Interviewer: The starting design is a 68-residue minibinder: NEEAKLRRLLNRKISALLWKLAQESSDPEERRRLTAAAEAIVDENMEEEAEARRAGEDGGDDDDDDRQ

Its target is a YbjN domain-containing protein from Rhodobacterales: MNINLGIVGAMSAAVLMGTASLAEVTASNASTILDALHEYGYTGTMEKDSDGDPKIASKVSKTDFDVYFYGCTENTNCKSVIFKAGYNLKNGISALKINEWNRNKRFSRAYIDDESDPFLEMDVNLDYDGVGSENFQDTLDWWRVSVENFEDFIDW

In silico complex, binder last:
């Protein structure tokens, strides 16, 4: 990693070479979501869920998360995604505290499982024409903020 | 500051390129090395961005008014 490159001139050339825009982000083509994650500074590994549908593994802040694809036809051509994170919390968290989150926060929902471990989710409609890349970048930033706030909320 | 913001932007572009190169490589060992390099850059860059947000330095592209 070269910190002192003096790269303004080199960056200008590289920026021009790298200005090809991302395609529209749609769930019908799972690679557009993976490519957007990579373009906007996230990790991402394409996987398959237990039904054979696409799934992307990623992380942000102190949280590992998955992007699950829904509304798929024969494991492809999906319609929407859910960003999902689960937390193994030693003492769990109460349903009342989870309700406090859901009353006060936008663009996410939380719940607990039978062991009182919390989960955070964000649904994104990416059917038909999907969304533009800058719109999706803003959605990723909503997810990051939600994750960071949830980490603090549950003392993660 | 402006130099740190530019460096973080450049690192984002470099990691994106490394992901693309990994996707295009037919050599499993090369894919592993490129992926690891991309992940390392992303991890470091995310930490620097988080520090900048805590310090109030990186507010140019953040619409947090709407996200509270």
């Amino acid at each position: 990693m070269n910190i002192n490159l003096g790269i303004v001139g080199a960056m200008s050339a590289a920026v021009l070479m790298g200005t090809a825009s991302l395609a529209e982000v749609t769930a019908s083509n799972a690679s557009t979501i993976l490519d957007a994650l990579h373009e906007y500074g996230y990790t991402g590994t394409m996987e398959k869920d237990s039904d054979g549908d696409p799934k992307i593994a990623s992380k942000v802040s102190k949280t590992d998360f998955d992007v699950y694809f829904y509304g798929c036809t024969e494991n492809t051509n999906c319609k929407s995604v859910i960003f999902k994170a689960g937390y193994n919390l030693k003492n769990g968290i109460s349903a009342l505290k989870i309700n406090e989150w859901n009353r006060n926060k936008r663009f996410s929902r939380a719940y607990i499982d039978d062991e009182s471990d919390p989960f955070l989710e964000m649904d994104v409609n990416l059917d038909y024409d999907g969304v533009g890349s800058e719109n999706f970048q803003d959605t990723l930033d909503w997810w990051r903020v939600s994750v960071e706030n949830f980490e603090d909320f549950i003392d993660w | 500051n402006e130099e740190a913001k530019l460096r973080r932007l450049l690192n984002r572009k470099i990691s994106a390129l490394l992901w693309k190169l990994a996707q295009e490589s037919s050599d499993p060992e090369e894919r592993r090395r490129l992926t690891a390099a991309a992940e390392a850059i992303v991890d470091e860059n995310m930490e620097e961005e988080a520090e900048a947000r805590r310090a109030g330095e990186d507010g140019g592209d953040d619409d947090d008014d709407d996200r509270q």

How do they fit together?

Designer: Every structure and outcome here is predicted, with nothing measured. On the binder's first helix, R12 rests against target Y40 and G41, W19 lies on target H38 and T43, and K20 pairs with target D35. On the second helix, binder E39, V42 and M46 cover a patch formed by target G41, Y42, T43 and V60, while binder D43 and R53 form salt bridges with target K59 and E148, respectively. In the binder's acidic tail, D62 pairs with target R144, D63 sits near the similarly charged target D138, and R67 reaches target D138, D141, W142 and V145.

Interviewer: What does A16P do in the binder's first helix?

Designer: Predicted binding becomes far weaker. Alanine only grazes target H38 and E39, yet with proline the binder has no reliable placement. Proline lacks the backbone hydrogen that a helix uses for bonding, so it probably distorts this one.

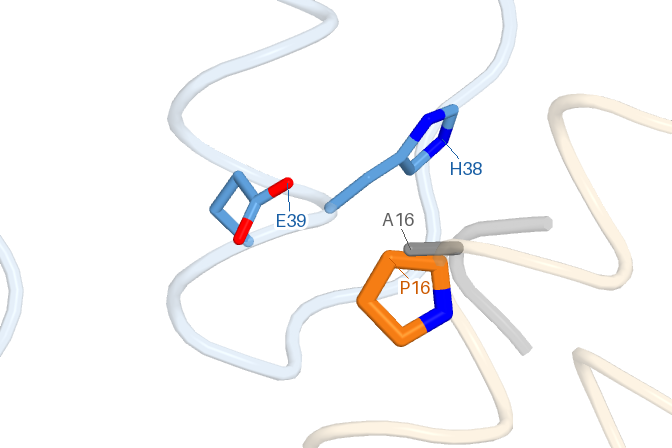
A16P beside target H38 and E39, with the old side chain gray, the new one orange and target residues blue. The close-ups each come from a single predicted structure, whose polar contacts are dashed; the discussion ignores those that don't recur across predictions.

Interviewer: And W19F, a turn along that helix?

Designer: It strengthens predicted binding and is carried forward. Phenylalanine lies against target H38 and T43 just as tryptophan does. The smaller ring may fit more comfortably, though the contacts alone don't explain the gain.

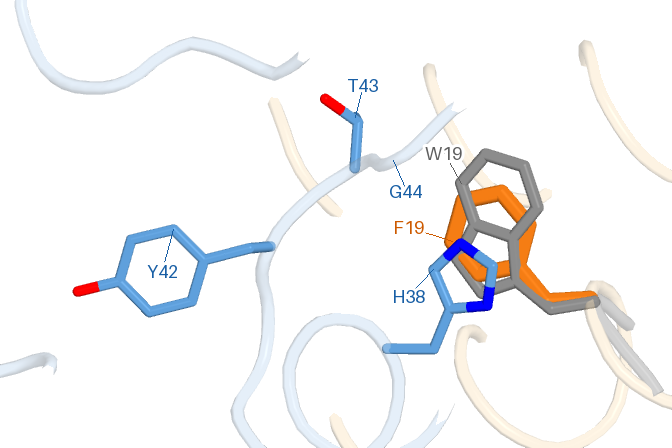
W19F with target H38, Y42, T43 and G44.

Interviewer: What about reversing a charge in the tail with D63R?

Designer: Binding is predicted to be stronger, making W19F+D63R the best design so far. In the W19F design, the aspartate has no lasting partner. Arginine forms salt bridges with target D138 and D141 and lies along D141, W142 and V145, which plausibly suits its charged tip and long stem. The binder also shifts: its D61 pairs with target R144, though near the negative E148, and its D64 gains a backbone hydrogen bond with target R106.

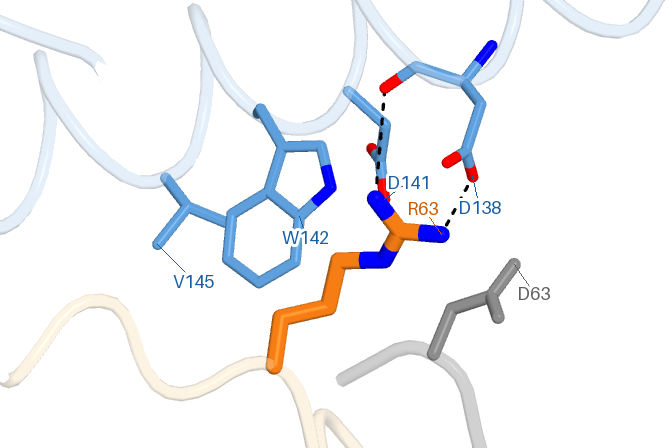
D63R with target D138, D141, W142 and V145, the old binder overlaid on the new pose.

Interviewer: How does the neighbouring mutation D62T fare?

Designer: Predicted binding is essentially unchanged, so D62 stays. In the current pose, neither aspartate nor threonine holds on to the target. Binder R67 loses a hydrogen bond to the backbone of target N102, apparently at little cost.

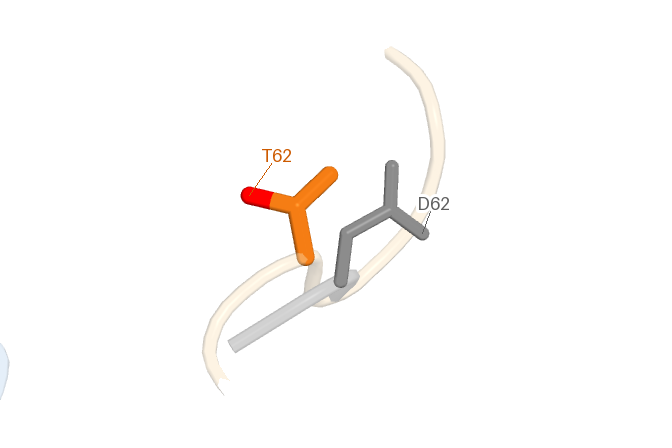
D62T, with no target residue near enough to draw.

Interviewer: What happens with Q23N+D43Y+D64M?

Designer: Together they weaken predicted binding and are set aside. Binder N23 loses glutamine's faint contact with target L34, D35 and H38. Binder Y43 leans on target T43 and K59 but gives up the salt bridge. Binder M64 trades a backbone hydrogen bond with target R106 for packing against K105, V145, S146 and N149. Nearby, binder D65 lets go of target K105, and binder R63 stops packing against target D141. The tail may be unsettled, but no single mutation can be blamed.

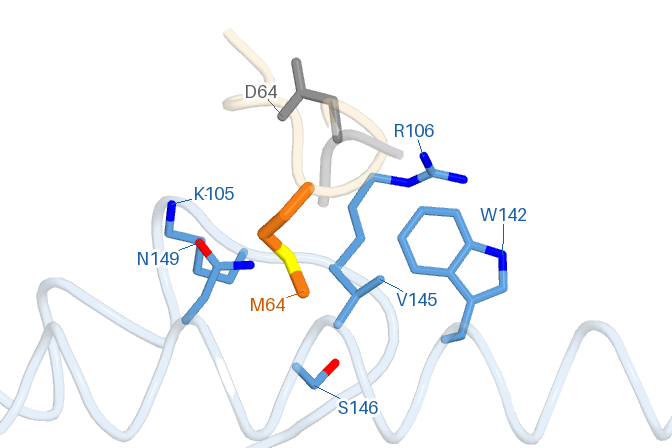
D64M among target K105, R106, W142, V145, S146 and N149.

Interviewer: And Q23I alone?

Designer: That leaves modelled binding about level and isn't kept. Isoleucine only brushes target L34 and H38, much as glutamine does, suggesting a position at the rim of the interface.

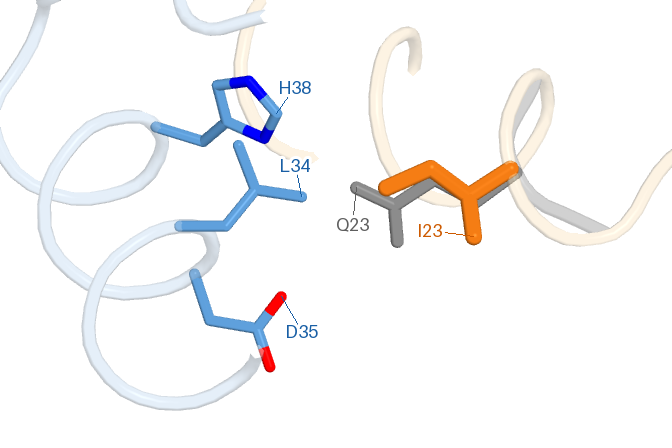
Q23I near target L34, D35 and H38.

Interviewer: What does R53H do on the second helix?

Designer: The prediction is much weaker binding. Arginine lies against target R144, despite their shared charge, and forms a salt bridge with E148. Histidine, shorter and mostly neutral, keeps neither contact. Binder Q23 and D64 find new hydrogen bonds, but binder F19 slips off target T43, and the tail loses contacts with target K105 and R106. Arginine, which stays, may help position the whole binder.

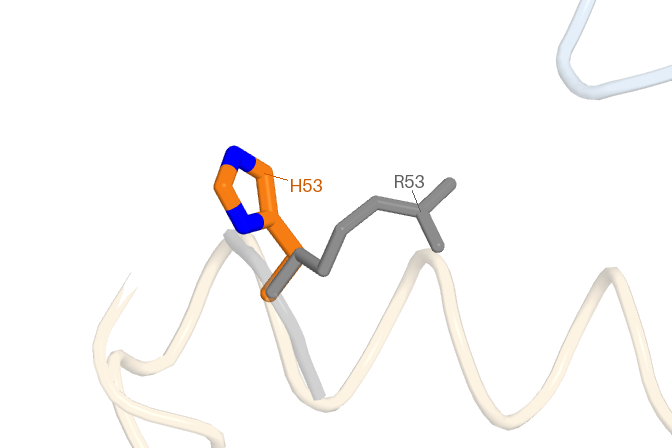
R53H, the old binder overlaid on the new pose, with no target residue close enough to show.

Interviewer: What if D43N removes a charge on that helix?

Designer: Computed binding hardly moves, and D43 remains. The salt bridge with target K59 gives way to glancing contact with target T43 and K59. That charge pair seems to contribute little, as is common where water competes for both partners.

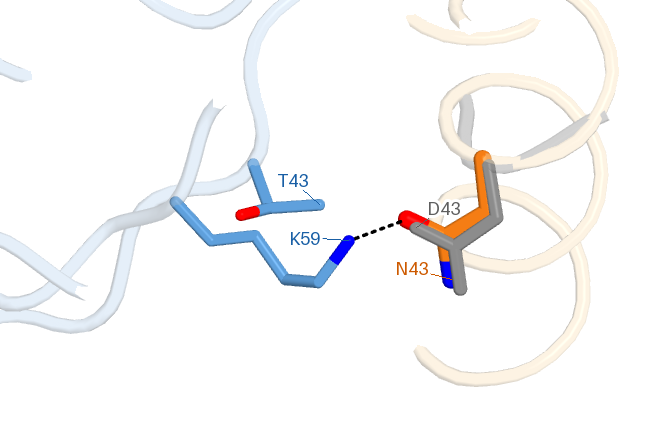
D43N beside target T43 and K59.

Interviewer: Back on the first helix, how does A16V do?

Designer: It makes no real difference to predicted binding, so alanine stays. Alanine now rests against target E39, and valine does likewise. There seems to be room for a little more bulk, which supports a backbone explanation for proline's effect.

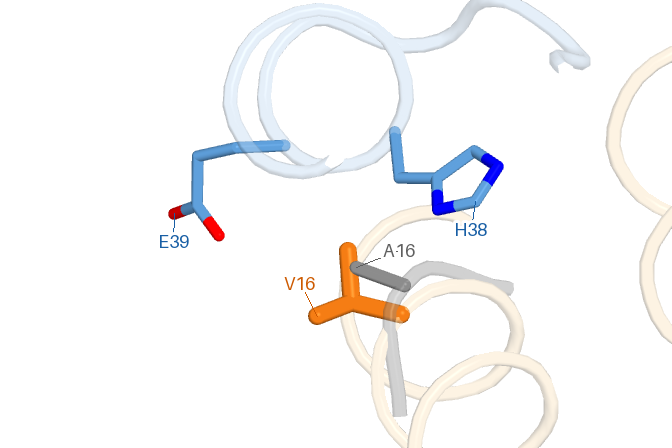
A16V next to target H38 and E39.

Interviewer: And an aromatic ring in the tail, D66Y?

Designer: Predicted binding is comparable, and the mutation is dropped. Tyrosine replaces the salt bridge to target K105 with packing against N104 and K105, while the backbone hydrogen bond to target R106 persists. The exchange looks roughly even.

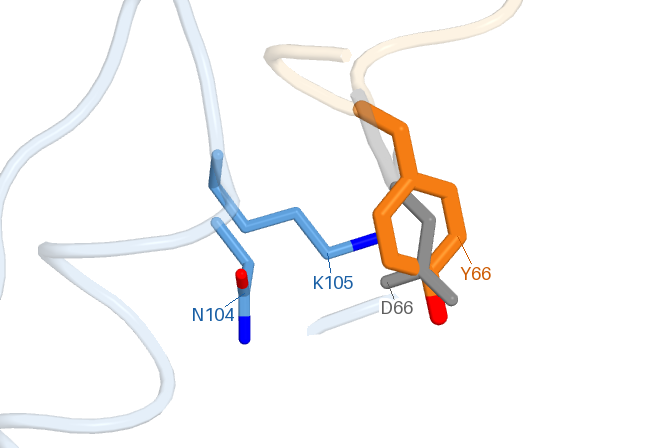
D66Y with target N104 and K105.

Interviewer: What comes of F19L?

Designer: Far weaker predicted binding, so F19 stays. Phenylalanine lies on target H38 and T43, whereas the leucine variant finds no dependable pose. Leucine is hydrophobic too, so the site probably needs the broad, flat face of a ring.

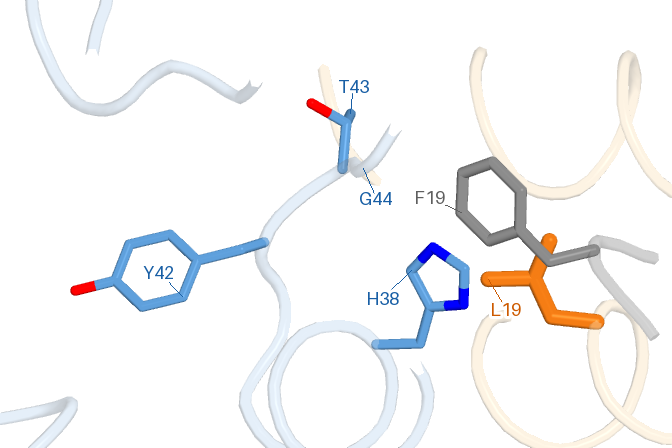
F19L with target H38, Y42, T43 and G44.

Interviewer: How about F19Y+E39K+R53L?

Designer: This combination is expected to bind much more weakly and is discarded. Beforehand, binder F19 touches target H38 and T43, binder E39 touches target T43, and binder R53 engages target R144 and E148. Afterwards, the binder's placement is uncertain. Losing the arginine is a plausible cause given R53H, but this trial cannot separate the mutations.

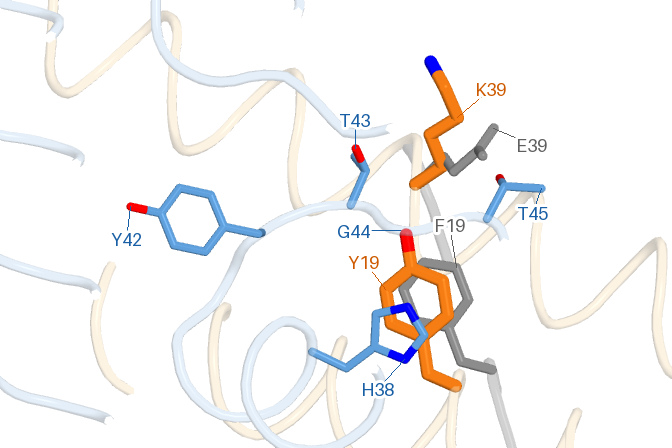
F19Y+E39K near target H38, Y42, T43, G44 and T45.

Interviewer: How about R12K+M46Q+D65L?

Designer: Predicted binding is stronger, and all three join W19F+D63R in the best design so far. Binder K12 rests on target G41 as arginine does. Binder Q46 gives up methionine's contact with target Y42, keeps V60, and hydrogen bonds to the backbone of G41.

Binder L65 loses aspartate's salt bridge with target K105 and hydrogen bond to N149. It still lies against target K105 and V145, and now also against W101, W142 and N149, with its backbone still bonded to that of target R106. Binder R67 loses a hydrogen bond to the backbone of target R103. Covering the tryptophans with leucine is an attractive explanation, but the credit belongs to the set.

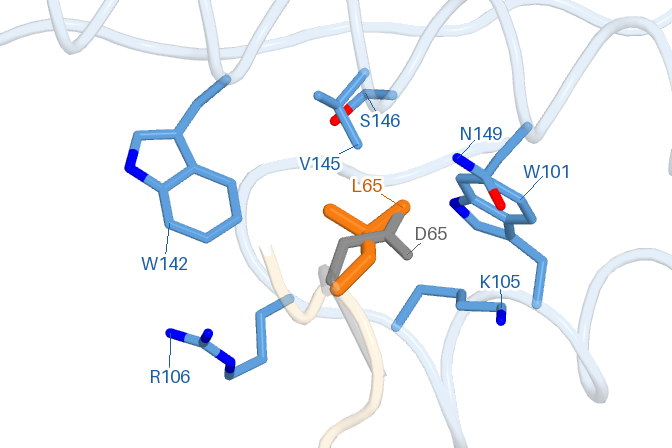
D65L among target W101, K105, R106, W142, V145, S146 and N149.

Interviewer: What does F19Y do by itself?

Designer: Modelled binding holds steady, and phenylalanine is retained. Tyrosine presents a similar ring to target H38 and T43, and its hydroxyl seems tolerated. That points toward E39K or R53L in the earlier combination, although the surrounding design has since changed.

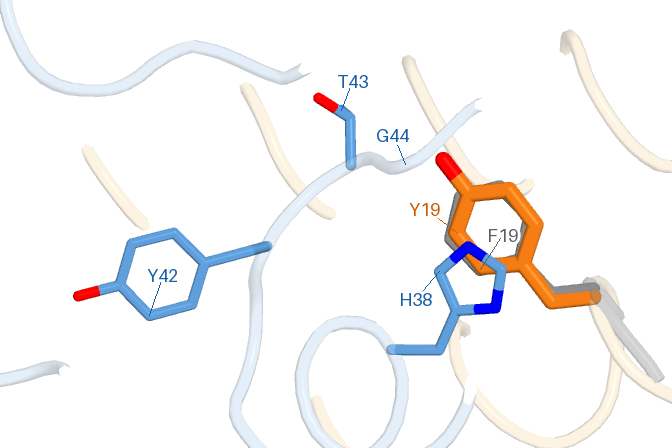
F19Y beside target H38, Y42, T43 and G44.

Interviewer: And R67S, near the tip of the tail?

Designer: There is little change in predicted binding, so R67 stays. Arginine lies along target N104, K105 and R106. Serine keeps the R106 contact and hydrogen bonds to the backbones of target R103 and N104. Both pair their own backbone with that of target N104, which may matter more than the side chain.

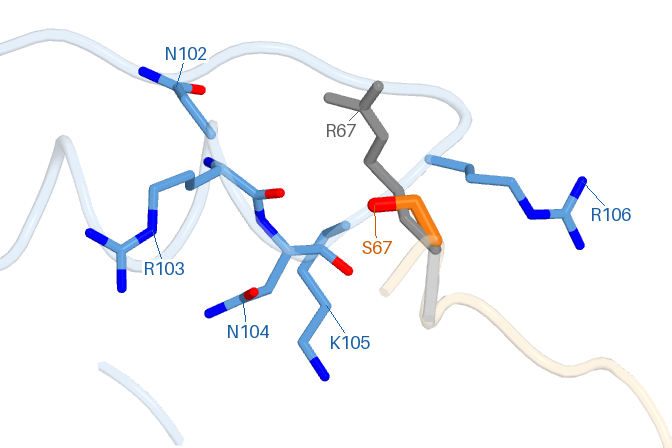
R67S alongside target N102 through R106.

Interviewer: What is the effect of D66T?

Designer: Binding is computed to be much the same, and the mutation isn't adopted. Threonine loses the salt bridge with target K105 and gains a backbone hydrogen bond to R106. As with tyrosine here, the negative charge appears dispensable.

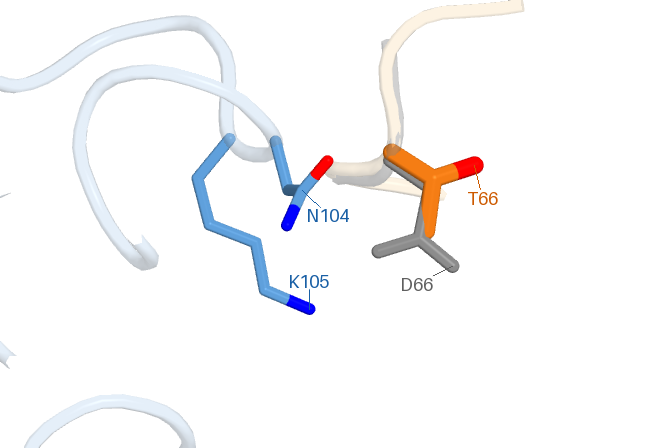
D66T with target N104 and K105.

Interviewer: How does F19I compare?

Designer: It weakens predicted binding sharply, so F19 remains. Isoleucine still meets target H38 but loses T43. Binder Q46 also comes away from target V60, although binder K12 gains a hydrogen bond to the backbone of target Y40. Taken with leucine, this suggests that a branched aliphatic side chain cannot stand in for the ring.

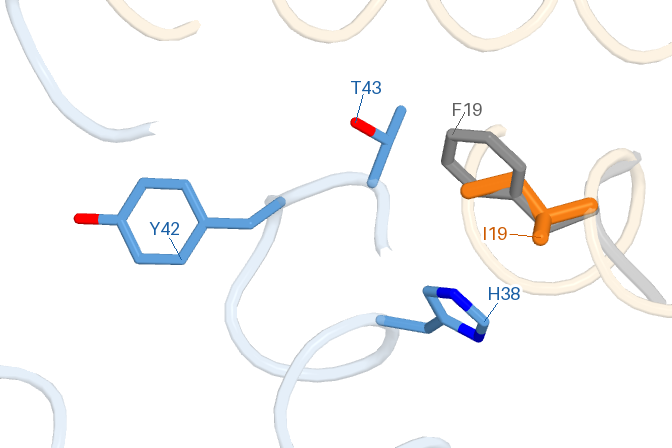
F19I with target H38, Y42 and T43, the old binder overlaid on the new pose.

Interviewer: What about D61Q?

Designer: Predicted affinity stays about where it is, and D61 is kept. Aspartate pairs with target R144 but sits near the negative E148, while glutamine has no settled contact, so the lost attraction and repulsion may cancel. Binder L65 adds contacts with target F107 and S146, while binder R63 stops packing against target D141 and moves away from R144.

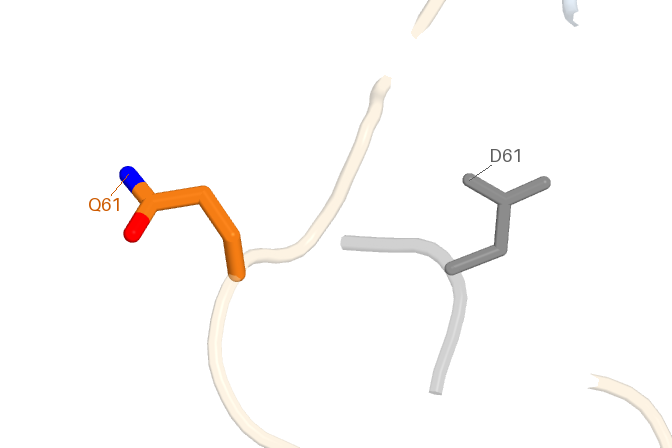
D61Q, the old binder overlaid on the new pose, with no target residue within drawing range.

Interviewer: And D43G?

Designer: No appreciable change in binding is predicted, so it isn't carried forward. Glycine loses the salt bridge with target K59 and puts nothing in its place. Like D43N, this suggests that the bridge is optional.

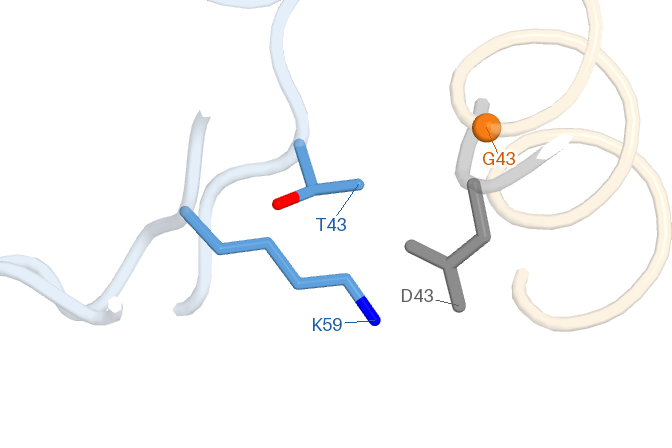
D43G near target T43 and K59.

Interviewer: Which design comes out best overall?

Designer: The one carrying R12K+W19F+M46Q+D63R+D65L. Its interface is modelled with confidence, and its predicted binding is far stronger than the starting design's.

Its sequence is: NEEAKLRRLLNKKISALLFKLAQESSDPEERRRLTAAAEAIVDENQEEEAEARRAGEDGGDDRDLDRQ

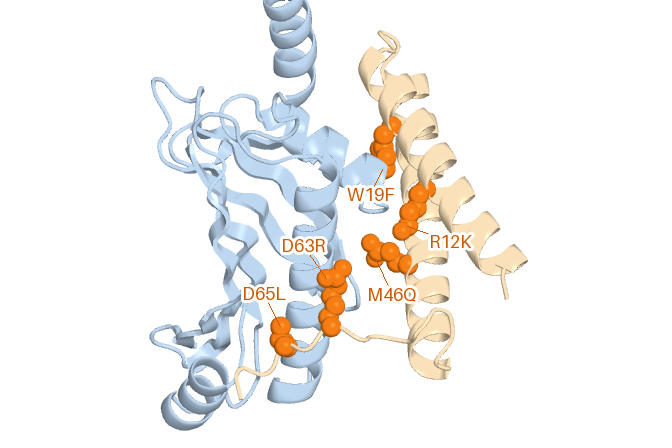
The whole final complex, with the target pale blue, the binder pale orange and side chains that differ from the start as orange spheres.

Interviewer: So what does this target want from a binder?

Designer: The predictions favor phenylalanine or tyrosine at binder position 19, against target H38 and T43. They favor arginine at binder position 53, reaching target E148, and at 63, meeting target D138 and D141. Leucine at binder position 65, against target W101, W142 and V145, is favored in company with binder K12 and Q46. Binder K20, E39 and V42 and the tail's backbone hydrogen bonds also line the interface, though no trial isolates their worth.

Binder positions 23, 43, 61, 62, 66 and 67 tolerate the single mutations tried, so a salt bridge in a model need not be an important one. The changes to avoid in the binder, going by the predictions, are proline at 16, leucine or isoleucine at 19, and giving up the long, positive side chain at 53.